The starting design is a 64-residue helical minibinder that lies across a group of strands on the tail tube terminator protein p142 of Escherichia phage T5.

Target sequence: MDHRTSIAQAMVDRISKQMDGSQPDEYFNNLYGNVSRQTYKFEEIREFPYVAVHIGTETGQYLPSGQQWMFLELPILVYDKEKTDIQEQLEKLVADIKTVIDTGGNLEYTVSKPNGSTFPCEATDMIITSVSTDEGLLAPYGLAEINVTVRYQPPRRSLRR

Starting binder: DDDDDDDDALEAIILALLEIAAKKHPPLASAARRRRLAKLIKRAIRYGILSLEEFVGFVEKVLQ

Structure prediction before any mutation:
Amino acid sequence: MDHRTSIAQAMVDRISKQMDGSQPDEYFNNLYGNVSRQTYKFEEIREFPYVAVHIGTETGQYLPSGQQWMFLELPILVYDKEKTDIQEQLEKLVADIKTVIDTGGNLEYTVSKPNGSTFPCEATDMIITSVSTDEGLLAPYGLAEINVTVRYQPPRRSLRR
Amino acid sequence: DDDDDDDDALEAIILALLEIAAKKHPPLASAARRRRLAKLIKRAIRYGILSLEEFVGFVEKVLQ
């Protein structure tokens, strides 16, 4: 997998691990692994809540050293359905995702080259850039978005063979 | 990065629908909230989470 896909998958894996029910003092919800990079229509969701991690816009900045920083947006979309108070449930899910981002540290991932070899990497400087909810408009369904930006560096090394 | 007049047009349509919904849906009274929600709905439509037609249906339901 390339950097962008591996970073998004690492975020999926972190959300799944942190929100697995093993930390009830830190998280309101157990997702039971119901988080992926796949996009679904609401009617396609078999079990709620569901979390989707997307790859958004990416920008680059060149450093004086010739290194390049890439800033990758990862929109995290949260789907839920609740008959009694969908807005309260969405806020709990948003709080849980913010806890994952705020407490997780650098996002470790692995890149695979076309020849199958792998090397470890990390994305840093995870920042929540915005949070939006559907404001109750889609009841009994709920949709929220947490936008996260991460920084990574493409490797700077001699191209050999 | 995508600079797309169709994208701006979609957002404007969504925002107009949110302004209509605001007549019966108090959380949308704030223009700032409508602008943020328009971006969320636009992204949801672009990702295929819901169609514009389905979104219109939600707005119509709120107006009942």

The binder's second helix sets Leu40, Arg43 and Tyr47 against these strands, and its Ile49, in the following loop, meets target Phe42 and Tyr79. Binder His25, Leu28, Leu37, Phe55, Phe58 and Val62 gather around the target loop running from Asp134 to Leu138. All structures and mutation effects here are computed predictions, not measurements. Each round mutates the reference, meaning the best binder so far.

Round 1 changes leucine 37 to lysine in the second helix, where leucine rests against target Asp134, Glu135 and Leu137. Predicted affinity falls below that of the starting design. Lysine gains a salt bridge to target Glu135 and a hydrogen bond to the Thr133 backbone, but leaves Leu137, and binder Leu28 loses its hold on the loop. The polar gains probably do not repay the lost packing.

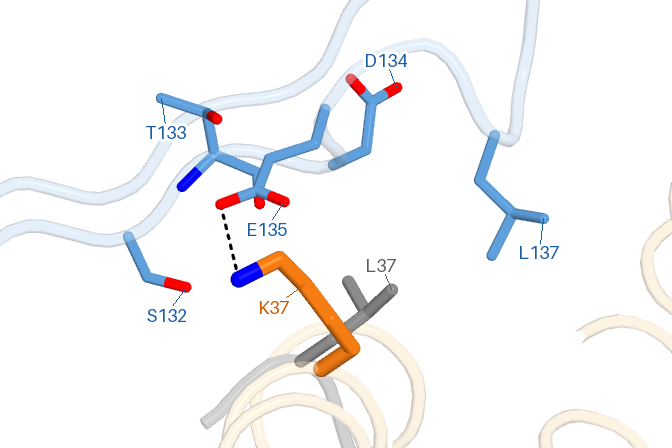
Leucine 37 to lysine near target Thr133, Glu135 and Leu137, with the old side chain gray, the new one orange and target residues blue. Dashes in these pictures mark polar contacts in a single prediction; the discussion ignores those that don't recur across predictions.

Round 2 takes arginine 43 to leucine, replacing a second-helix residue that pairs with target Glu73 and Glu145 and touches Pro75. Computationally, this binder binds comparably to the reference, which stays. Leucine gives up both salt bridges and finds target Leu77, so either the bridges contribute little or the new packing offsets their loss.

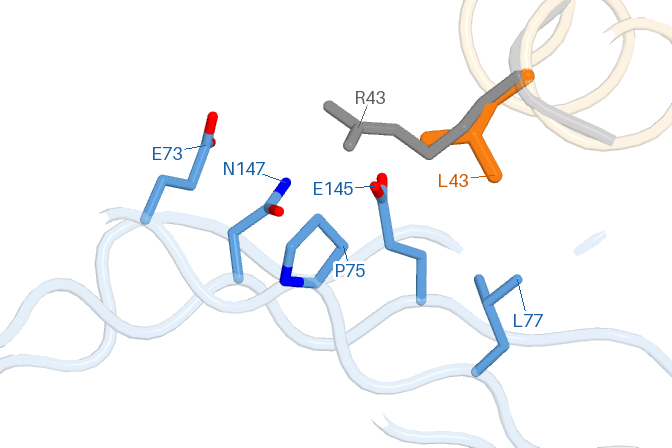
Arginine 43 to leucine, with target Glu73, Pro75, Leu77 and Glu145.

Round 3 changes phenylalanine 58 to tyrosine in the third helix, where the ring contacts target Leu138 and Tyr141. Relative to the reference, the modelled interaction is slightly stronger, and Tyr58 is carried forward. The new ring touches only Leu138, so the contacts do not explain the gain.

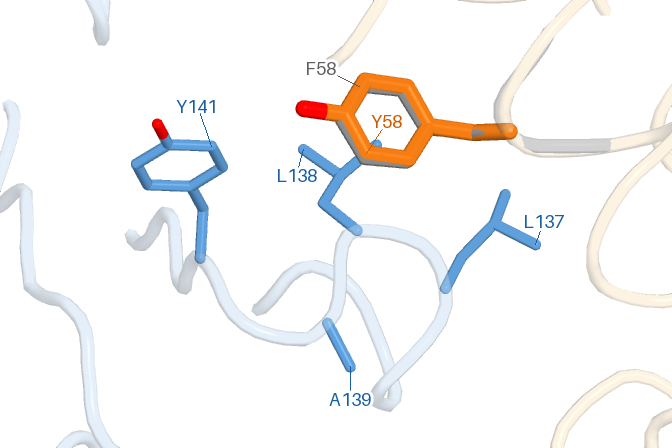
Phenylalanine 58 to tyrosine, beside target Leu138 and Tyr141.

Round 4 tries proline 27 to tyrosine, at a loop position that only grazes target Glu135. Per the model, binding moves downward, and proline stays. Tyrosine is no more engaged, while binder Leu28 and Arg33 lose their contacts with Glu135. Proline's restricted backbone may help shape this binder loop.

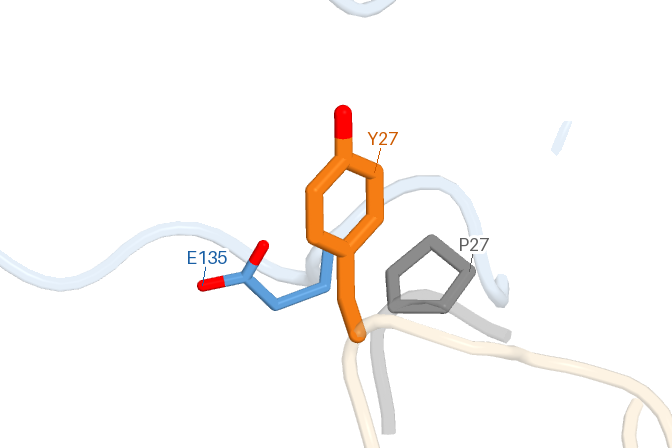
Proline 27 to tyrosine, near target Glu135.

Round 5 changes histidine 25 to phenylalanine in the same loop, where histidine touches target Gly136 and hydrogen bonds to the Glu135 backbone. The predicted verdict on binding is slightly favorable, and Phe25 joins the reference. The hydrogen bond goes, but the ring lies along target Glu135, Gly136 and Leu137, and this broader packing plausibly compensates.

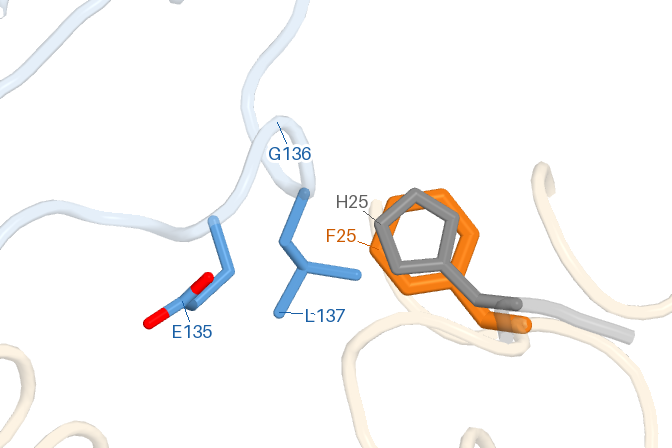
Histidine 25 to phenylalanine, with target Glu135, Gly136 and Leu137.

Round 6 takes tyrosine 47 to arginine in the second helix, where the ring leans on target His54 and Leu77. The variant shows better predicted binding and becomes the reference. Arginine stays against His54, hydrogen bonds to it and forms a salt bridge with target Glu145. These gains seem to outweigh losses nearby, including the bridge from binder Arg43 to target Glu73.

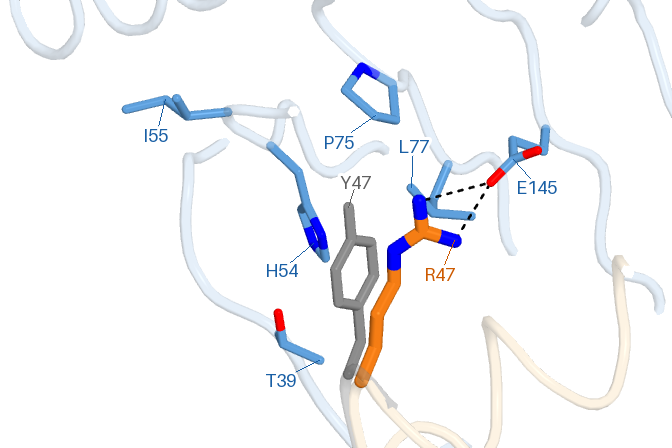
Tyrosine 47 to arginine, among target His54, Leu77 and Glu145.

Round 7 changes phenylalanine 25 to tyrosine, adding a hydroxyl to the ring that covers target Glu135 through Leu137. Predicted affinity holds about level, and Phe25 remains. Tyrosine hydrogen bonds to the backbone of all three residues but packs only against Leu137, apparently an even trade, since buried polar groups must give up water.

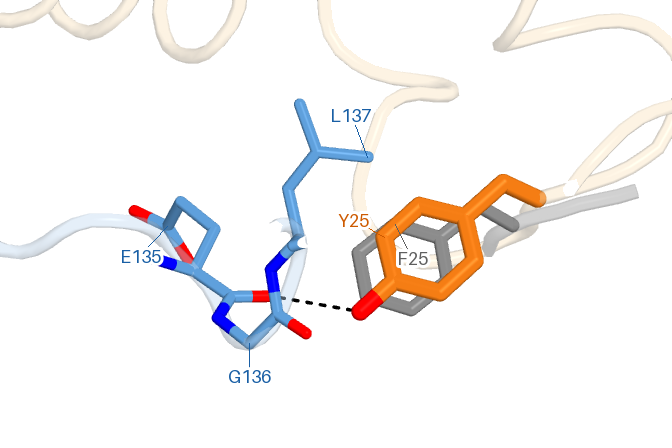
Phenylalanine 25 to tyrosine, beside target Glu135, Gly136 and Leu137.

Round 8 tries tyrosine 58 to histidine, where the third helix meets target Leu138. Computationally, the variant binds about as well as the reference, so Tyr58 stays. Histidine keeps the Leu138 contact, suggesting that either polar ring can serve here.

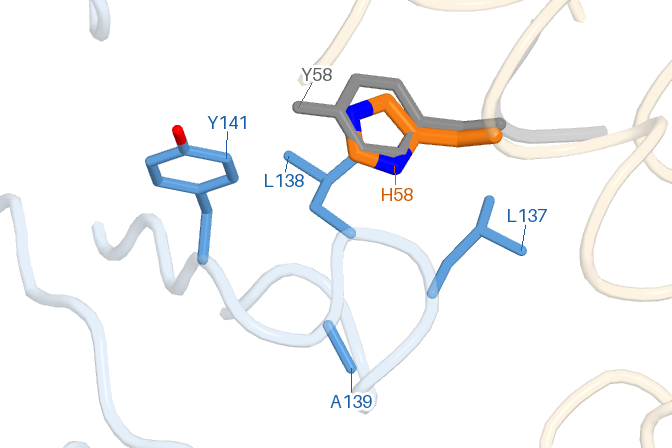
Tyrosine 58 to histidine, with target Leu138 and Tyr141.

Round 9 changes arginine 47 to lysine, at the position linking target His54 and Glu145. This makes the modelled interaction weaker, and Arg47 is kept. Lysine preserves the His54 hydrogen bond and touches target Leu77 but, like the original tyrosine, makes no bridge to Glu145. Arginine's longer reach and broad guanidinium group probably let it engage both partners.

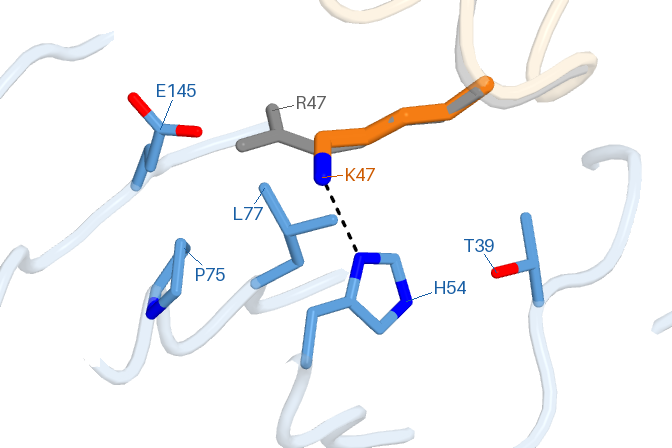
Arginine 47 to lysine, among target His54, Leu77 and Glu145.

Round 10 takes lysine 61 to methionine in the third helix, where lysine hydrogen bonds to the backbone of target Ala139. Per the model, binding moves neither up nor down, and the reference stands. Methionine finds no lasting partner, so that hydrogen bond, which comes and goes between variants, seems to matter little.

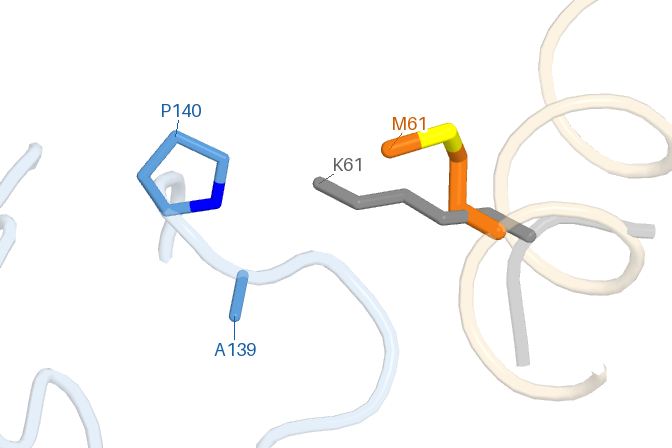
Lysine 61 to methionine, near target Ala139 and Pro140.

Round 11 changes isoleucine 49 to lysine, at a loop residue now nestled among target Phe42, Leu77, Tyr79 and Leu143. The predicted verdict is strongly unfavorable, and Ile49 stays. The binder can no longer be placed reliably, so there are no new contacts to interpret. The likely cause is the cost of burying a charge in a hydrophobic patch.

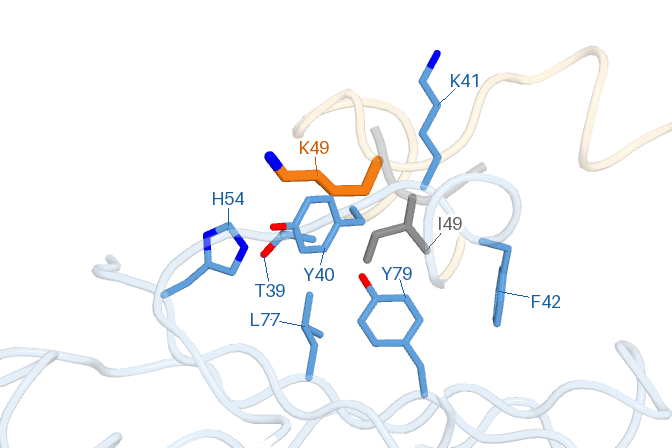
Isoleucine 49 to lysine, with target Phe42, Leu77 and Tyr79.

Round 12 tries leucine 40 to tyrosine, where the second helix sits on target Ser132, Thr133 and Glu145. The variant shows far poorer predicted binding and is dropped. Tyrosine hydrogen bonds to the backbone of target Leu143 and Ala144, yet binder Phe25, Leu28 and Lys61 each lose a contact. The bulky ring may shift the binder out of its seat.

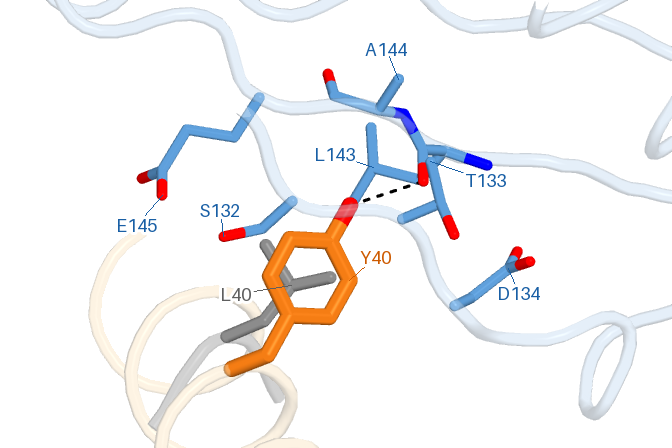
Leucine 40 to tyrosine, beside target Ser132, Thr133, Leu143 and Ala144.

Round 13 changes leucine 50 to methionine, at a loop position with no consistent target partner. Relative to the reference, the predicted interaction is slightly stronger, and Met50 is adopted. It reaches target Leu138, presumably because its unbranched chain extends farther than leucine's.

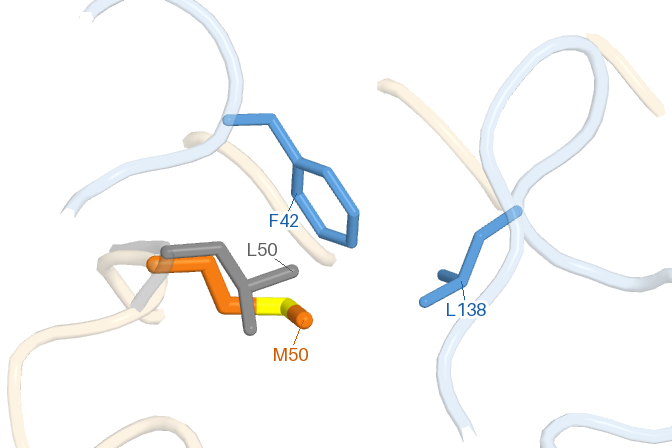
Leucine 50 to methionine, with target Phe42 and Leu138.

Round 14 takes leucine 28 to tryptophan, replacing a loop residue that touches target Glu135 and Leu137. In the model, binding declines, so Leu28 remains. Tryptophan keeps only Leu137, and binder Phe25 loses all its packing on the target loop, as though the large indole crowds it out.

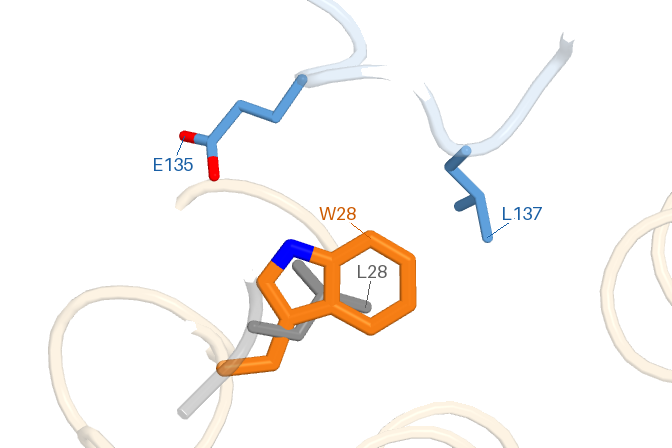
Leucine 28 to tryptophan, near target Glu135 and Leu137.

Round 15 changes valine 62 to methionine, where the third helix contacts target Leu137. Computed affinity is diminished, and Val62 stays. Methionine still touches Leu137, but binder Leu28 no longer does, which suggests there is little spare room around it.

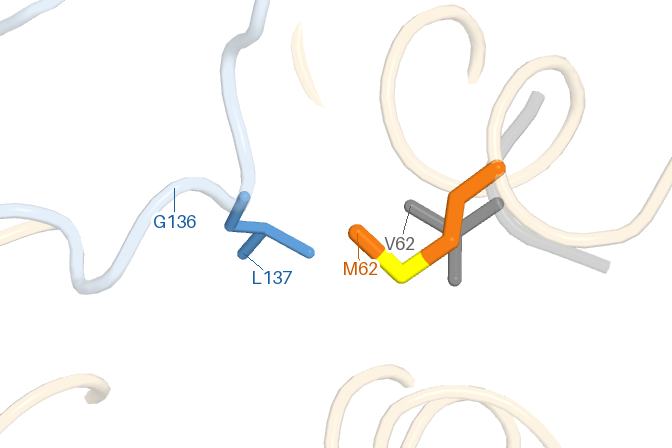
Valine 62 to methionine, beside target Gly136 and Leu137.

Round 16 tries leucine 37 to methionine, at the second-helix site facing target Asp134, Glu135 and Leu137. Computationally, this binder binds less well than the reference and is set aside. Methionine keeps the same partners, so the contacts offer no clear explanation. Since lysine also loses here, leucine's branched, less flexible shape may be what suits the site.

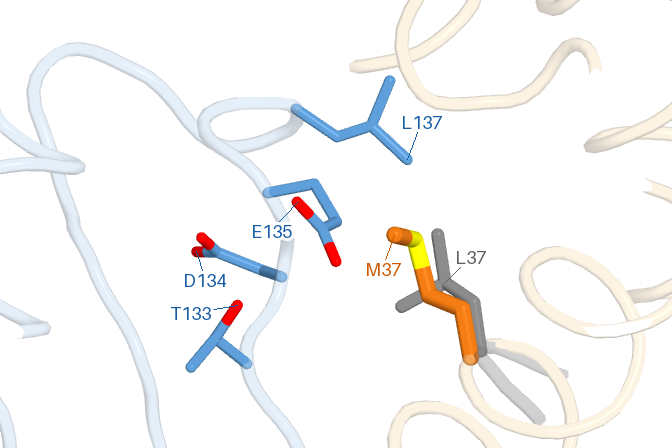
Leucine 37 to methionine, with target Asp134, Glu135 and Leu137.

The best design overall carries Phe25, Arg47, Met50 and Tyr58. Its interface is modelled with confidence, and its predicted binding is far better than that of the start.

Final binder: DDDDDDDDALEAIILALLEIAAKKFPPLASAARRRRLAKLIKRAIRRGIMSLEEFVGYVEKVLQ

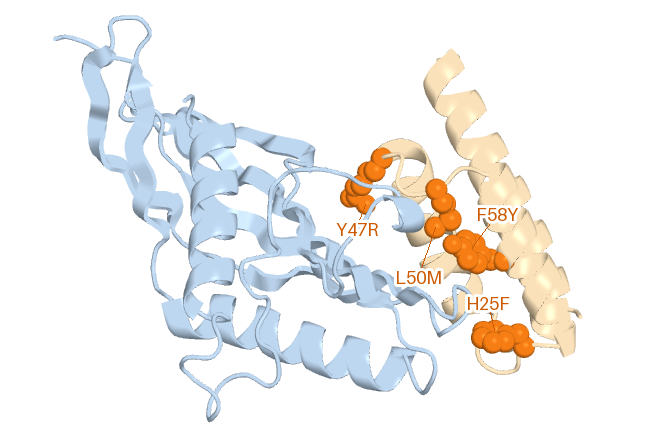
The final complex, with the target pale blue, the binder pale orange and the side chains that differ from the start as orange spheres.

Against this target, the predictions favor a binder that engages three areas. The patch around target Phe42, Leu77 and Tyr79 wants a hydrophobic residue such as isoleucine at binder position 49. Across the strands, the preference is for leucine at binder position 40 and an arginine at 47 that spans target His54 and Glu145. Around target Leu137 and Leu138, the binder does best with a snug, mostly nonpolar collar: phenylalanine or tyrosine at 25, leucine at 28 and 37, methionine at 50, tyrosine or histidine at 58 and valine at 62, with Pro27 retained. Binder positions 43 and 61 look more forgiving. The predictions argue against a positive charge at 49, long flexible chains at 37 and extra bulk at 28, 40 or 62, even when the substitution brings new hydrogen bonds.